# Editing a minibinder against Polaribacter cytochrome c

The target is cytochrome c from Polaribacter.

Target sequence: MNNYFKIIKKYVLFFIVLSLTSCLTNVEDEVEIDPCLDITFSVSVKPIIDAHCVQCHGNGGIYPNLTSYNLISLVAGKIKSEVVSREMPKEESLTQDQIDAIVCWVDSGALNN

Starting binder sequence: PKIEVDLDNRVVEILNDQGRALMAFEIDKDNELHPYPGKAPGVSPAFIDEMHEQAAAAVRAALN

A model of the two together, with the target as the first chain:
């Protein structure tokens, strides 16, 4: 007779523990960090272009001008392709984070943000 | 479209009604206009030719 009560208590305790773990499973629903979330032209992309591209892509050069948002935006797809392939810049390497920032910006619509 | 001449940067920008660039020209040292290699999707060769004429007129007016 005590064995049945002991078994029932064991199952009730087990079910209570299972109910609590359901809340823990819902908490494991981690917010995925979008690596593009904070990428903007003004903070993320323009400084990279100014530091690494405008030496050859400045005013009066033989290469396309990349000194303003409007000009940069007209060739944004080409910029993405060249940095992803590592064809550009020719004499230095962008970090993967710098490439990813450019890709994020272009893929988000190349906005003047 | 809106035509904006920037003689300091030696460019002419062609913008839509929302202020976004559709195409551009670079102004060389002889004040001749050359199409910028990038353009917005849907910009036709006929549009480029029309804008080239209007941009050239705008540059002449800005130079006097």
């Amino acid at each position: 007779m005590n064995n049945y009560f002991k078994i029932i208590k064991k199952y009730v305790l087990f079910f209570i523990v299972l109910s609590l773990t359901s809340c823990l499973t819902n908490v494991e629903d981690e917010v995925e960090i979008d690596p593009c979330l904070d990428i903007t032209f003004s903070v993320s992309v323009k400084p990279i272009i100014d530091a690494h591209c405008v030496q050859c892509h400045g005013n009066g050069g033989i290469y396309p001008n990349l000194t303003s948002y409007n000009l940069i935006s007209l060739v944004a797809g080409k910029i993405k392709s060249e940095v992803v392939s590592r064809e550009m810049p020719k004499e230095e390497s962008l970090t993967q984070d710098q490439i990813d920032a450019i890709v994020c910006w272009v893929d988000s619509g190349a906005l003047n943000n | 479209p809106k035509i904006e001449v920037d003689l300091d940067n030696r460019v002419v920008e062609i913008l839509n009604d929302q202020g976004r660039a559709l195409m551009a020209f670079e102004i060389d040292k002889d004040n001749e206009l050359h199409p910028y290699p990038g353009k917005a999707p849907g910009v036709s060769p006929a549009f480029i030719d029309e804008m080239h004429e209007q941009a050239a007129a705008a540059v002449r007016a800005a130079l006097n």

Nothing here was measured: all structures and effects on binding are computed predictions.

## The binder loop at positions 36 and 38

The first candidate carries p.Tyr36Ala, and the predicted outcome for engagement of the target is a large loss. In the starting binder, Tyr36 reaches from a loop to target Pro64, Asn65, Leu71, Leu74 and Val75, and hydrogen-bonds to the backbone of Asn65 and Leu71. With alanine, the binder can no longer be placed reliably on the target. A methyl group is probably too small to cover this mostly hydrophobic patch between a target loop and helix. The starting design remains the incumbent, the best design so far.

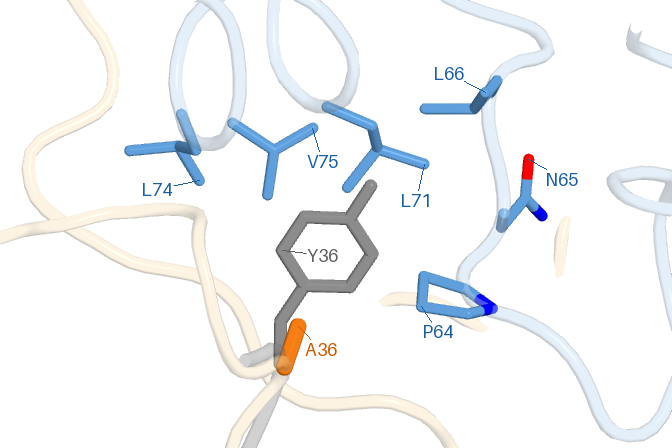
The p.Tyr36Ala edit, overlaid on the earlier pose, with the old side chain gray, the new one orange and target residues, including Pro64, Leu71 and Val75, blue. These views use one predicted model apiece and draw its polar contacts as dashes; the discussion ignores those that don't recur across predictions.

Predicted binding by the p.Gly38Glu candidate trails that of the incumbent. Gly38, in the same binder loop, grazes target Leu74 and Val75, whereas glutamate finds no lasting partner. Binder Pro37 also shifts from target Pro64 to Val75. A carboxylate may be unwelcome near these nonpolar residues, or the loop may need glycine's flexibility. Gly38 stays.

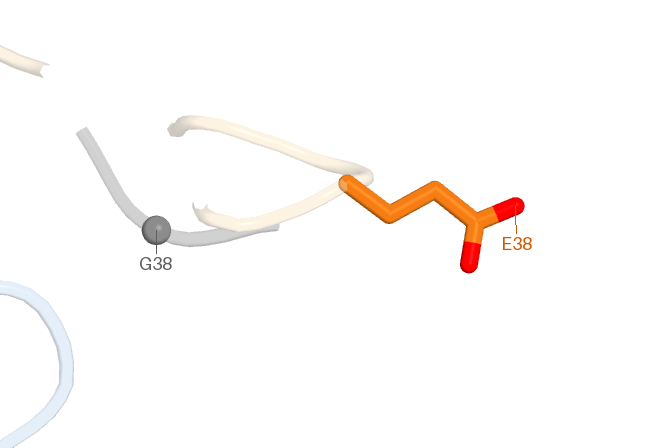
The p.Gly38Glu edit, with no target residue near enough to be drawn.

## The binder strands and nearby loops

There is reason to expect that p.Glu26Phe and p.Lys39Thr together make binding stronger. Glu26, on the binder's third strand, only brushes target Pro64 and Asn65, while phenylalanine settles against Ile62, Tyr63 and Pro64. Loop position 39 skims target Leu74 both before and after.

Elsewhere, binder Glu13 trades packing against target Asn70 for Leu71, the Gly19 backbone gains a hydrogen bond to Asn70, and Pro37 reaches Val75. The hydrogen bonds from binder Asn9 to target Asn59 and from Tyr36 to the Leu71 backbone disappear. An aromatic ring plausibly suits the target's hydrophobic loop residues better than a carboxylate does, but neither edit is tested alone. Both are carried into the new incumbent.

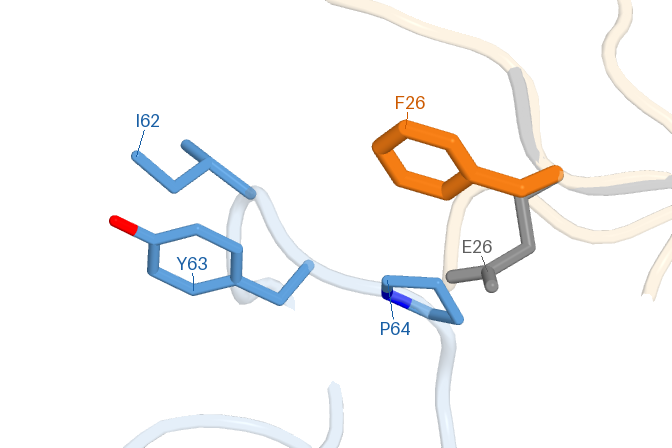
The p.Glu26Phe edit beside target Ile62, Tyr63 and Pro64.

The candidate combining p.Val11Asp and p.Phe26Trp is compared with this incumbent, and its predicted binding is judged worse. On the binder's second strand, position 11 exchanges valine's nonpolar contact with target Leu71 for an aspartate hydrogen bond to Asn65. Tryptophan at 26 keeps target Ile62 and Pro64 but loses Tyr63, and binder Asn9 switches from packing against target Asn59 to hydrogen bonding with it. The cost could come from a charge near leucine, an oversized ring, or both. Neither edit is kept.

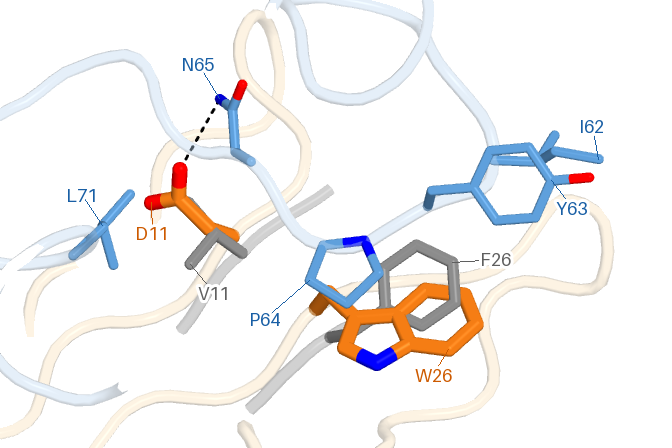
The p.Val11Asp and p.Phe26Trp edits with target Ile62, Tyr63, Pro64, Asn65 and Leu71.

## Binder positions facing the target helix

For p.Tyr36His, the modelled outcome is a large loss of engagement. The incumbent's Tyr36 rests against target Pro64, Asn65, Leu71 and Val75 and hydrogen-bonds to the Asn65 backbone. With histidine, no dependable binding arrangement emerges. Its ring is smaller and more polar, which suggests that this patch needs nonpolar surface and that aromaticity alone is insufficient. The edit is dropped.

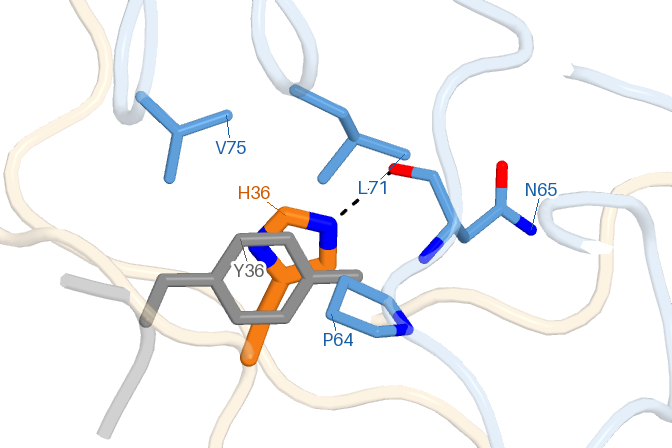
The p.Tyr36His edit near target Pro64, Asn65, Leu71 and Val75.

Computed binding by the p.Glu13Lys candidate falls far behind that of the incumbent. From the binder's second strand, Glu13 hydrogen-bonds to target Asn70 and lies against Leu71. The lysine version has no trustworthy placement on the target. Lysine reverses the charge and cannot accept a hydrogen bond through its side chain, so it probably cannot reproduce glutamate's pairing with the asparagine amide. Glu13 is retained.

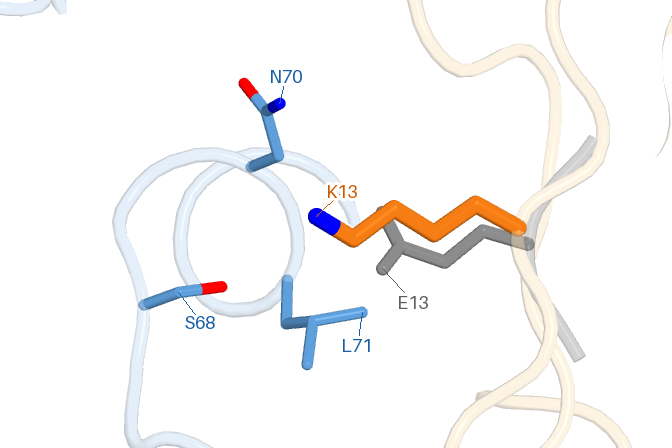
The p.Glu13Lys edit beside target Ser68, Asn70 and Leu71.

The pair p.Gly19Ile and p.Ala21Ser is expected to make binding neither stronger nor weaker. Both sit in a binder loop. Position 19 keeps its hydrogen bond to target Asn70, which uses the binder's backbone and so needs no particular side chain. Serine at 21 preserves alanine's contact with target Leu74 but not with Asn70, and binder Glu13 loses its hydrogen bond to Asn70. That bond alone therefore may not explain the lysine result. The incumbent stands.

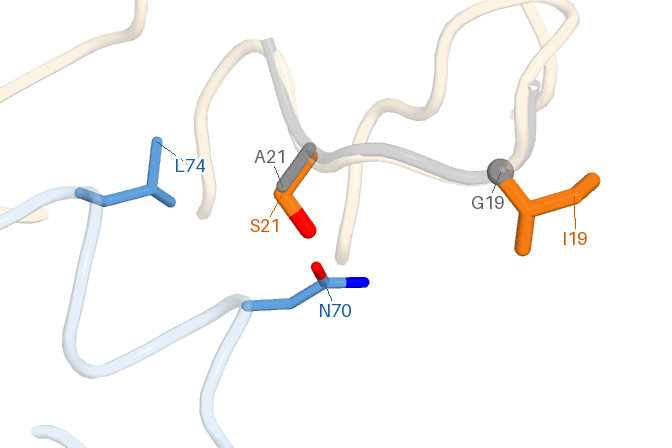
The p.Gly19Ile and p.Ala21Ser edits near target Asn70 and Leu74.

When the p.Tyr36Met candidate is set against the incumbent, its modelled binding is judged better. Methionine keeps target Pro64, Leu71 and Val75 and adds Leu74, while giving up tyrosine's packing and hydrogen bond at Asn65. Binder Val11 and Phe26 now touch Asn65 instead. Binder Glu13 moves from target Leu71 back against Asn70, and both the Asn9 contact with target Asn59 and the Gly19 bond to Asn70 lapse.

A long, flexible, nonpolar side chain can apparently mould itself to this patch, supplying the hydrophobic bulk that alanine and histidine lack. Met36 joins the incumbent.

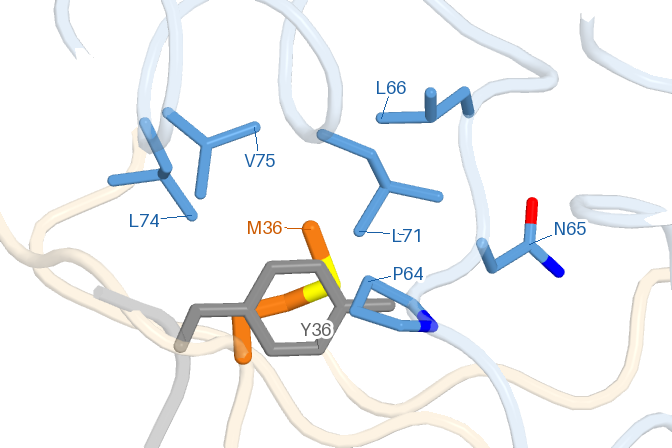
The p.Tyr36Met edit among target Pro64, Asn65, Leu71, Leu74 and Val75.

The predicted result of p.Val11Ala is improved engagement of the target. Valine touches target Asn65 and Leu71, and alanine keeps only Leu71. Nearby, binder Asn9 gains a hydrogen bond from its backbone to target Asn65 and another hydrogen bond to Thr67. Trimming the branched side chain may let this end of the strand approach the target loop while preserving a nonpolar contact. An edit can thus matter through its neighbours. Ala11 is carried forward.

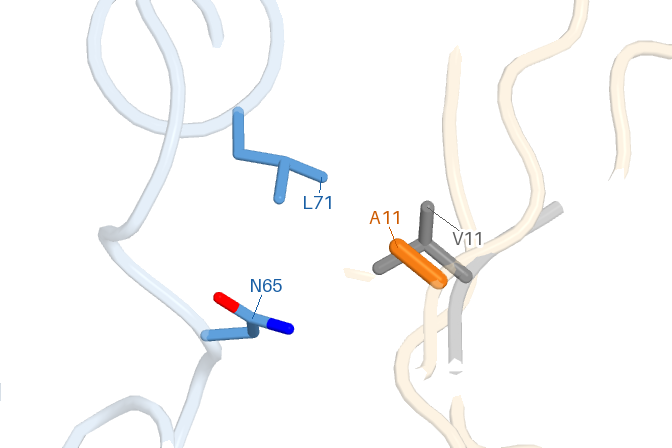
The p.Val11Ala edit beside target Asn65 and Leu71.

## The rim of the interface and the scaffold

Modelled binding by the p.Arg20His candidate lags far behind that of the incumbent. Neither side chain at this binder loop position makes persistent contact with the target. Binder Asn9 rearranges at target Thr67, replacing its earlier hydrogen bond with packing and a bond from its own backbone. So small a change does not explain so large a loss. Arg20 stays.

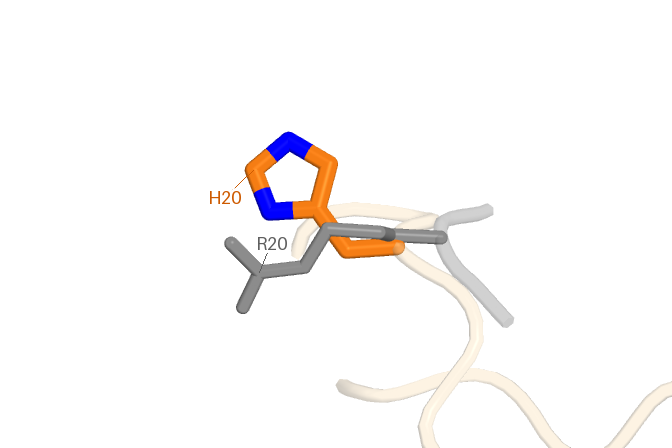
The p.Arg20His edit, with no target residue within drawing range.

There is reason to expect much weaker binding from p.Asp28Asn. On the binder's third strand, aspartate and asparagine alike only skim target Gly60 and Gly61. However, binder Phe26 loses target Ile62, and Asn9 now bonds to target Thr67 through its backbone. The two side chains are nearly the same shape, so aspartate's charge or hydrogen-bonding pattern may help position the strand that carries Phe26. The edit is discarded.

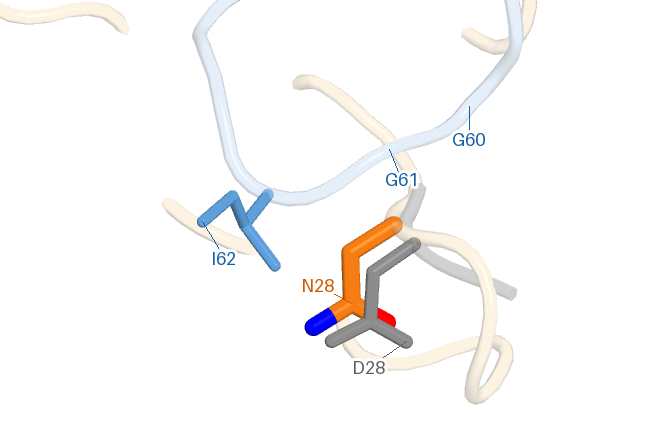
The p.Asp28Asn edit near target Gly60, Gly61 and Ile62.

The p.Asn16Asp candidate is assessed next, and its predicted binding is judged far worse than the incumbent's. This binder loop position has no sustained contact with the target in either form, and no contacts change elsewhere. The edit adds a negative charge, but the interface offers no explanation for the loss. Asn16 is kept.

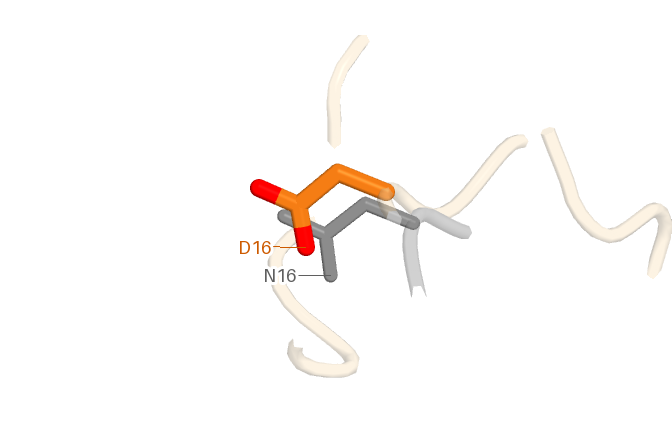
The p.Asn16Asp edit, with no target residue close enough to show.

## The patch between the target's loop and helix

The computed outcome of p.Met36Gln for engagement is a loss. In the current incumbent, Met36 lies against target Pro64, Leu71 and Val75. Glutamine keeps Pro64 and Val75, adds Leu74, and hydrogen-bonds to the backbone of Asn65 and Leu71, though it no longer packs against Leu71. Binder Pro37 also loses contact with target Lys78.

Glutamine has roughly methionine's reach, but its new hydrogen bonds probably fail to repay the cost of removing water from an amide in hydrophobic surroundings. Met36 remains.

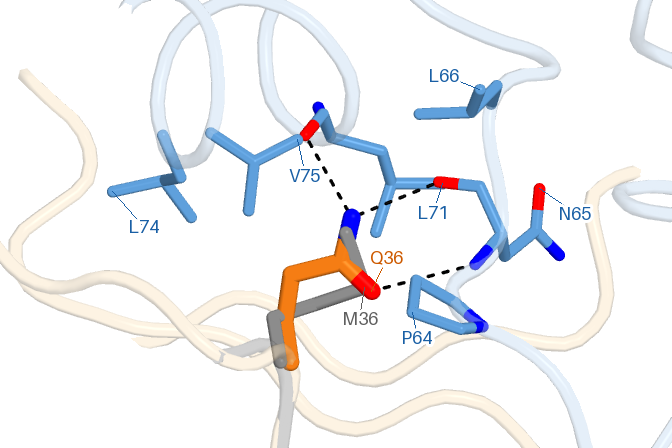
The p.Met36Gln edit among target Pro64, Asn65, Leu71, Leu74 and Val75.

## The binder's helix and third strand

Predicted binding by the p.Gln54Arg candidate resembles that of the incumbent. Position 54 is on the binder's helix, and neither residue engages the target in any stable way. The added positive charge appears to be tolerated without benefit, so the incumbent is unchanged.

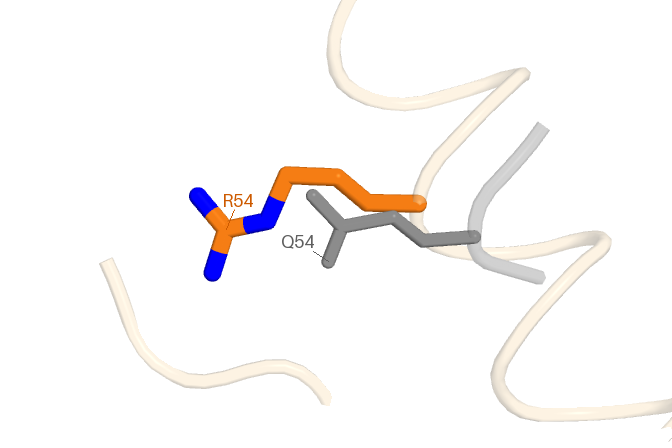
The p.Gln54Arg edit, with no target residue near enough to appear.

Combining p.Asp28Asn with p.Glu53Arg is expected to make binding much weaker. Binder position 28 still grazes target Gly60 and Gly61, and helix position 53 makes no lasting target contact with either charge. Binder Phe26 again loses target Ile62, Asn9 loses its hydrogen bond to Thr67, and Pro37 parts from Lys78. Since p.Asp28Asn causes a large predicted loss by itself, the arginine's own effect is unclear. Neither edit is adopted.

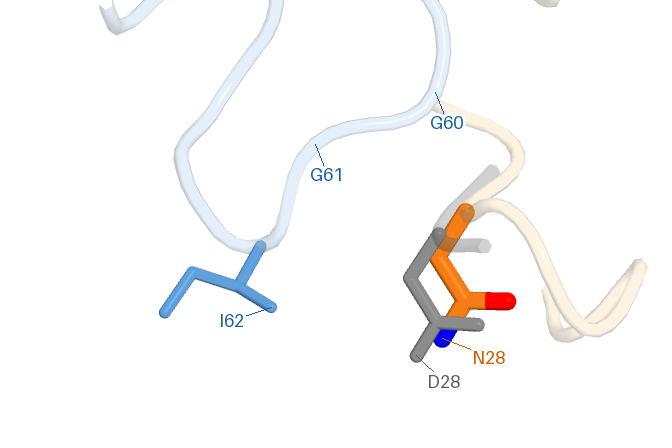
The p.Asp28Asn edit of this pair, beside target Gly60, Gly61 and Ile62.

The candidate with p.Asp28Asn and p.Ser44Thr is weighed against the incumbent, and its computed binding is judged far worse. Binder loop position 44 has no consistent target contact as serine or threonine, and position 28 keeps its light touch on target Gly60 and Gly61. Binder Phe26 once more loses target Ile62. That loss accompanies every Asn28 candidate, supporting the inference that Asp28 helps seat this strand. The incumbent is retained.

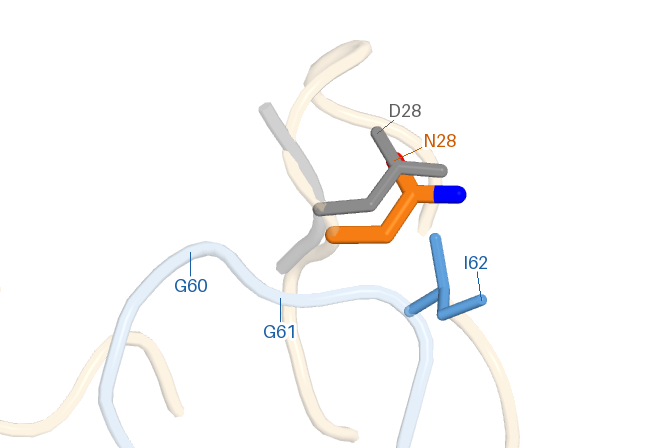
The p.Asp28Asn edit of this candidate, with target Gly60, Gly61 and Ile62.

## What this target wants from a binder

The best design carries p.Val11Ala, p.Glu26Phe, p.Tyr36Met and p.Lys39Thr. It is predicted to bind far better than the starting design, and its interface is modelled with confidence.

Final binder sequence: PKIEVDLDNRAVEILNDQGRALMAFFIDKDNELHPMPGTAPGVSPAFIDEMHEQAAAAVRAALN

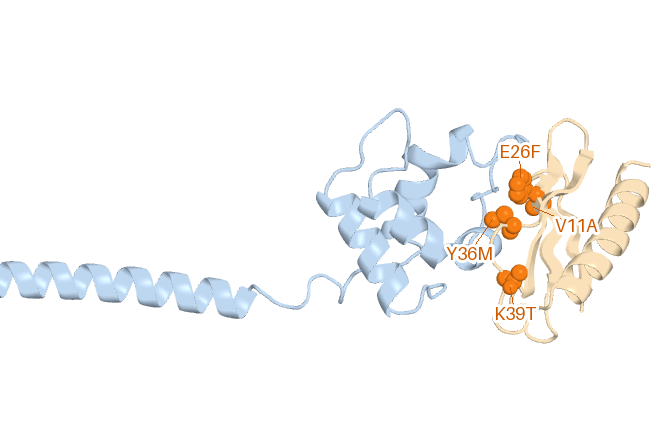
The final complex, with the target pale blue, the binder pale orange and the side chains that differ from the start as orange spheres.

The predictions favor nonpolar cover for the patch formed by target Pro64, Leu71 and Val75. Binder position 36 needs a sizeable hydrophobic side chain, with methionine ahead of tyrosine, and neighbouring Pro37 extends the cover to target Lys78. Phe26 spans the target loop from Ile62 to Asn65, although its benefit is seen only together with Thr39.

At binder position 11, the predictions favor a small nonpolar residue against target Leu71, apparently leaving room for Asn9 to hydrogen-bond to Asn65 and Thr67. Glu13 supplies a polar partner for target Asn70, and Ala21 rests against Asn70 and Leu74. At the edge, binder Arg10 touches target Gly60, and Lys29 forms a backbone-to-backbone hydrogen bond with it.

The predictions argue against alanine, histidine or glutamine at binder position 36, lysine at 13 and glutamate at 38. They also favor keeping Asn16, Arg20 and Asp28, where even modest substitutions bring large modelled losses despite little or no direct contact with the target.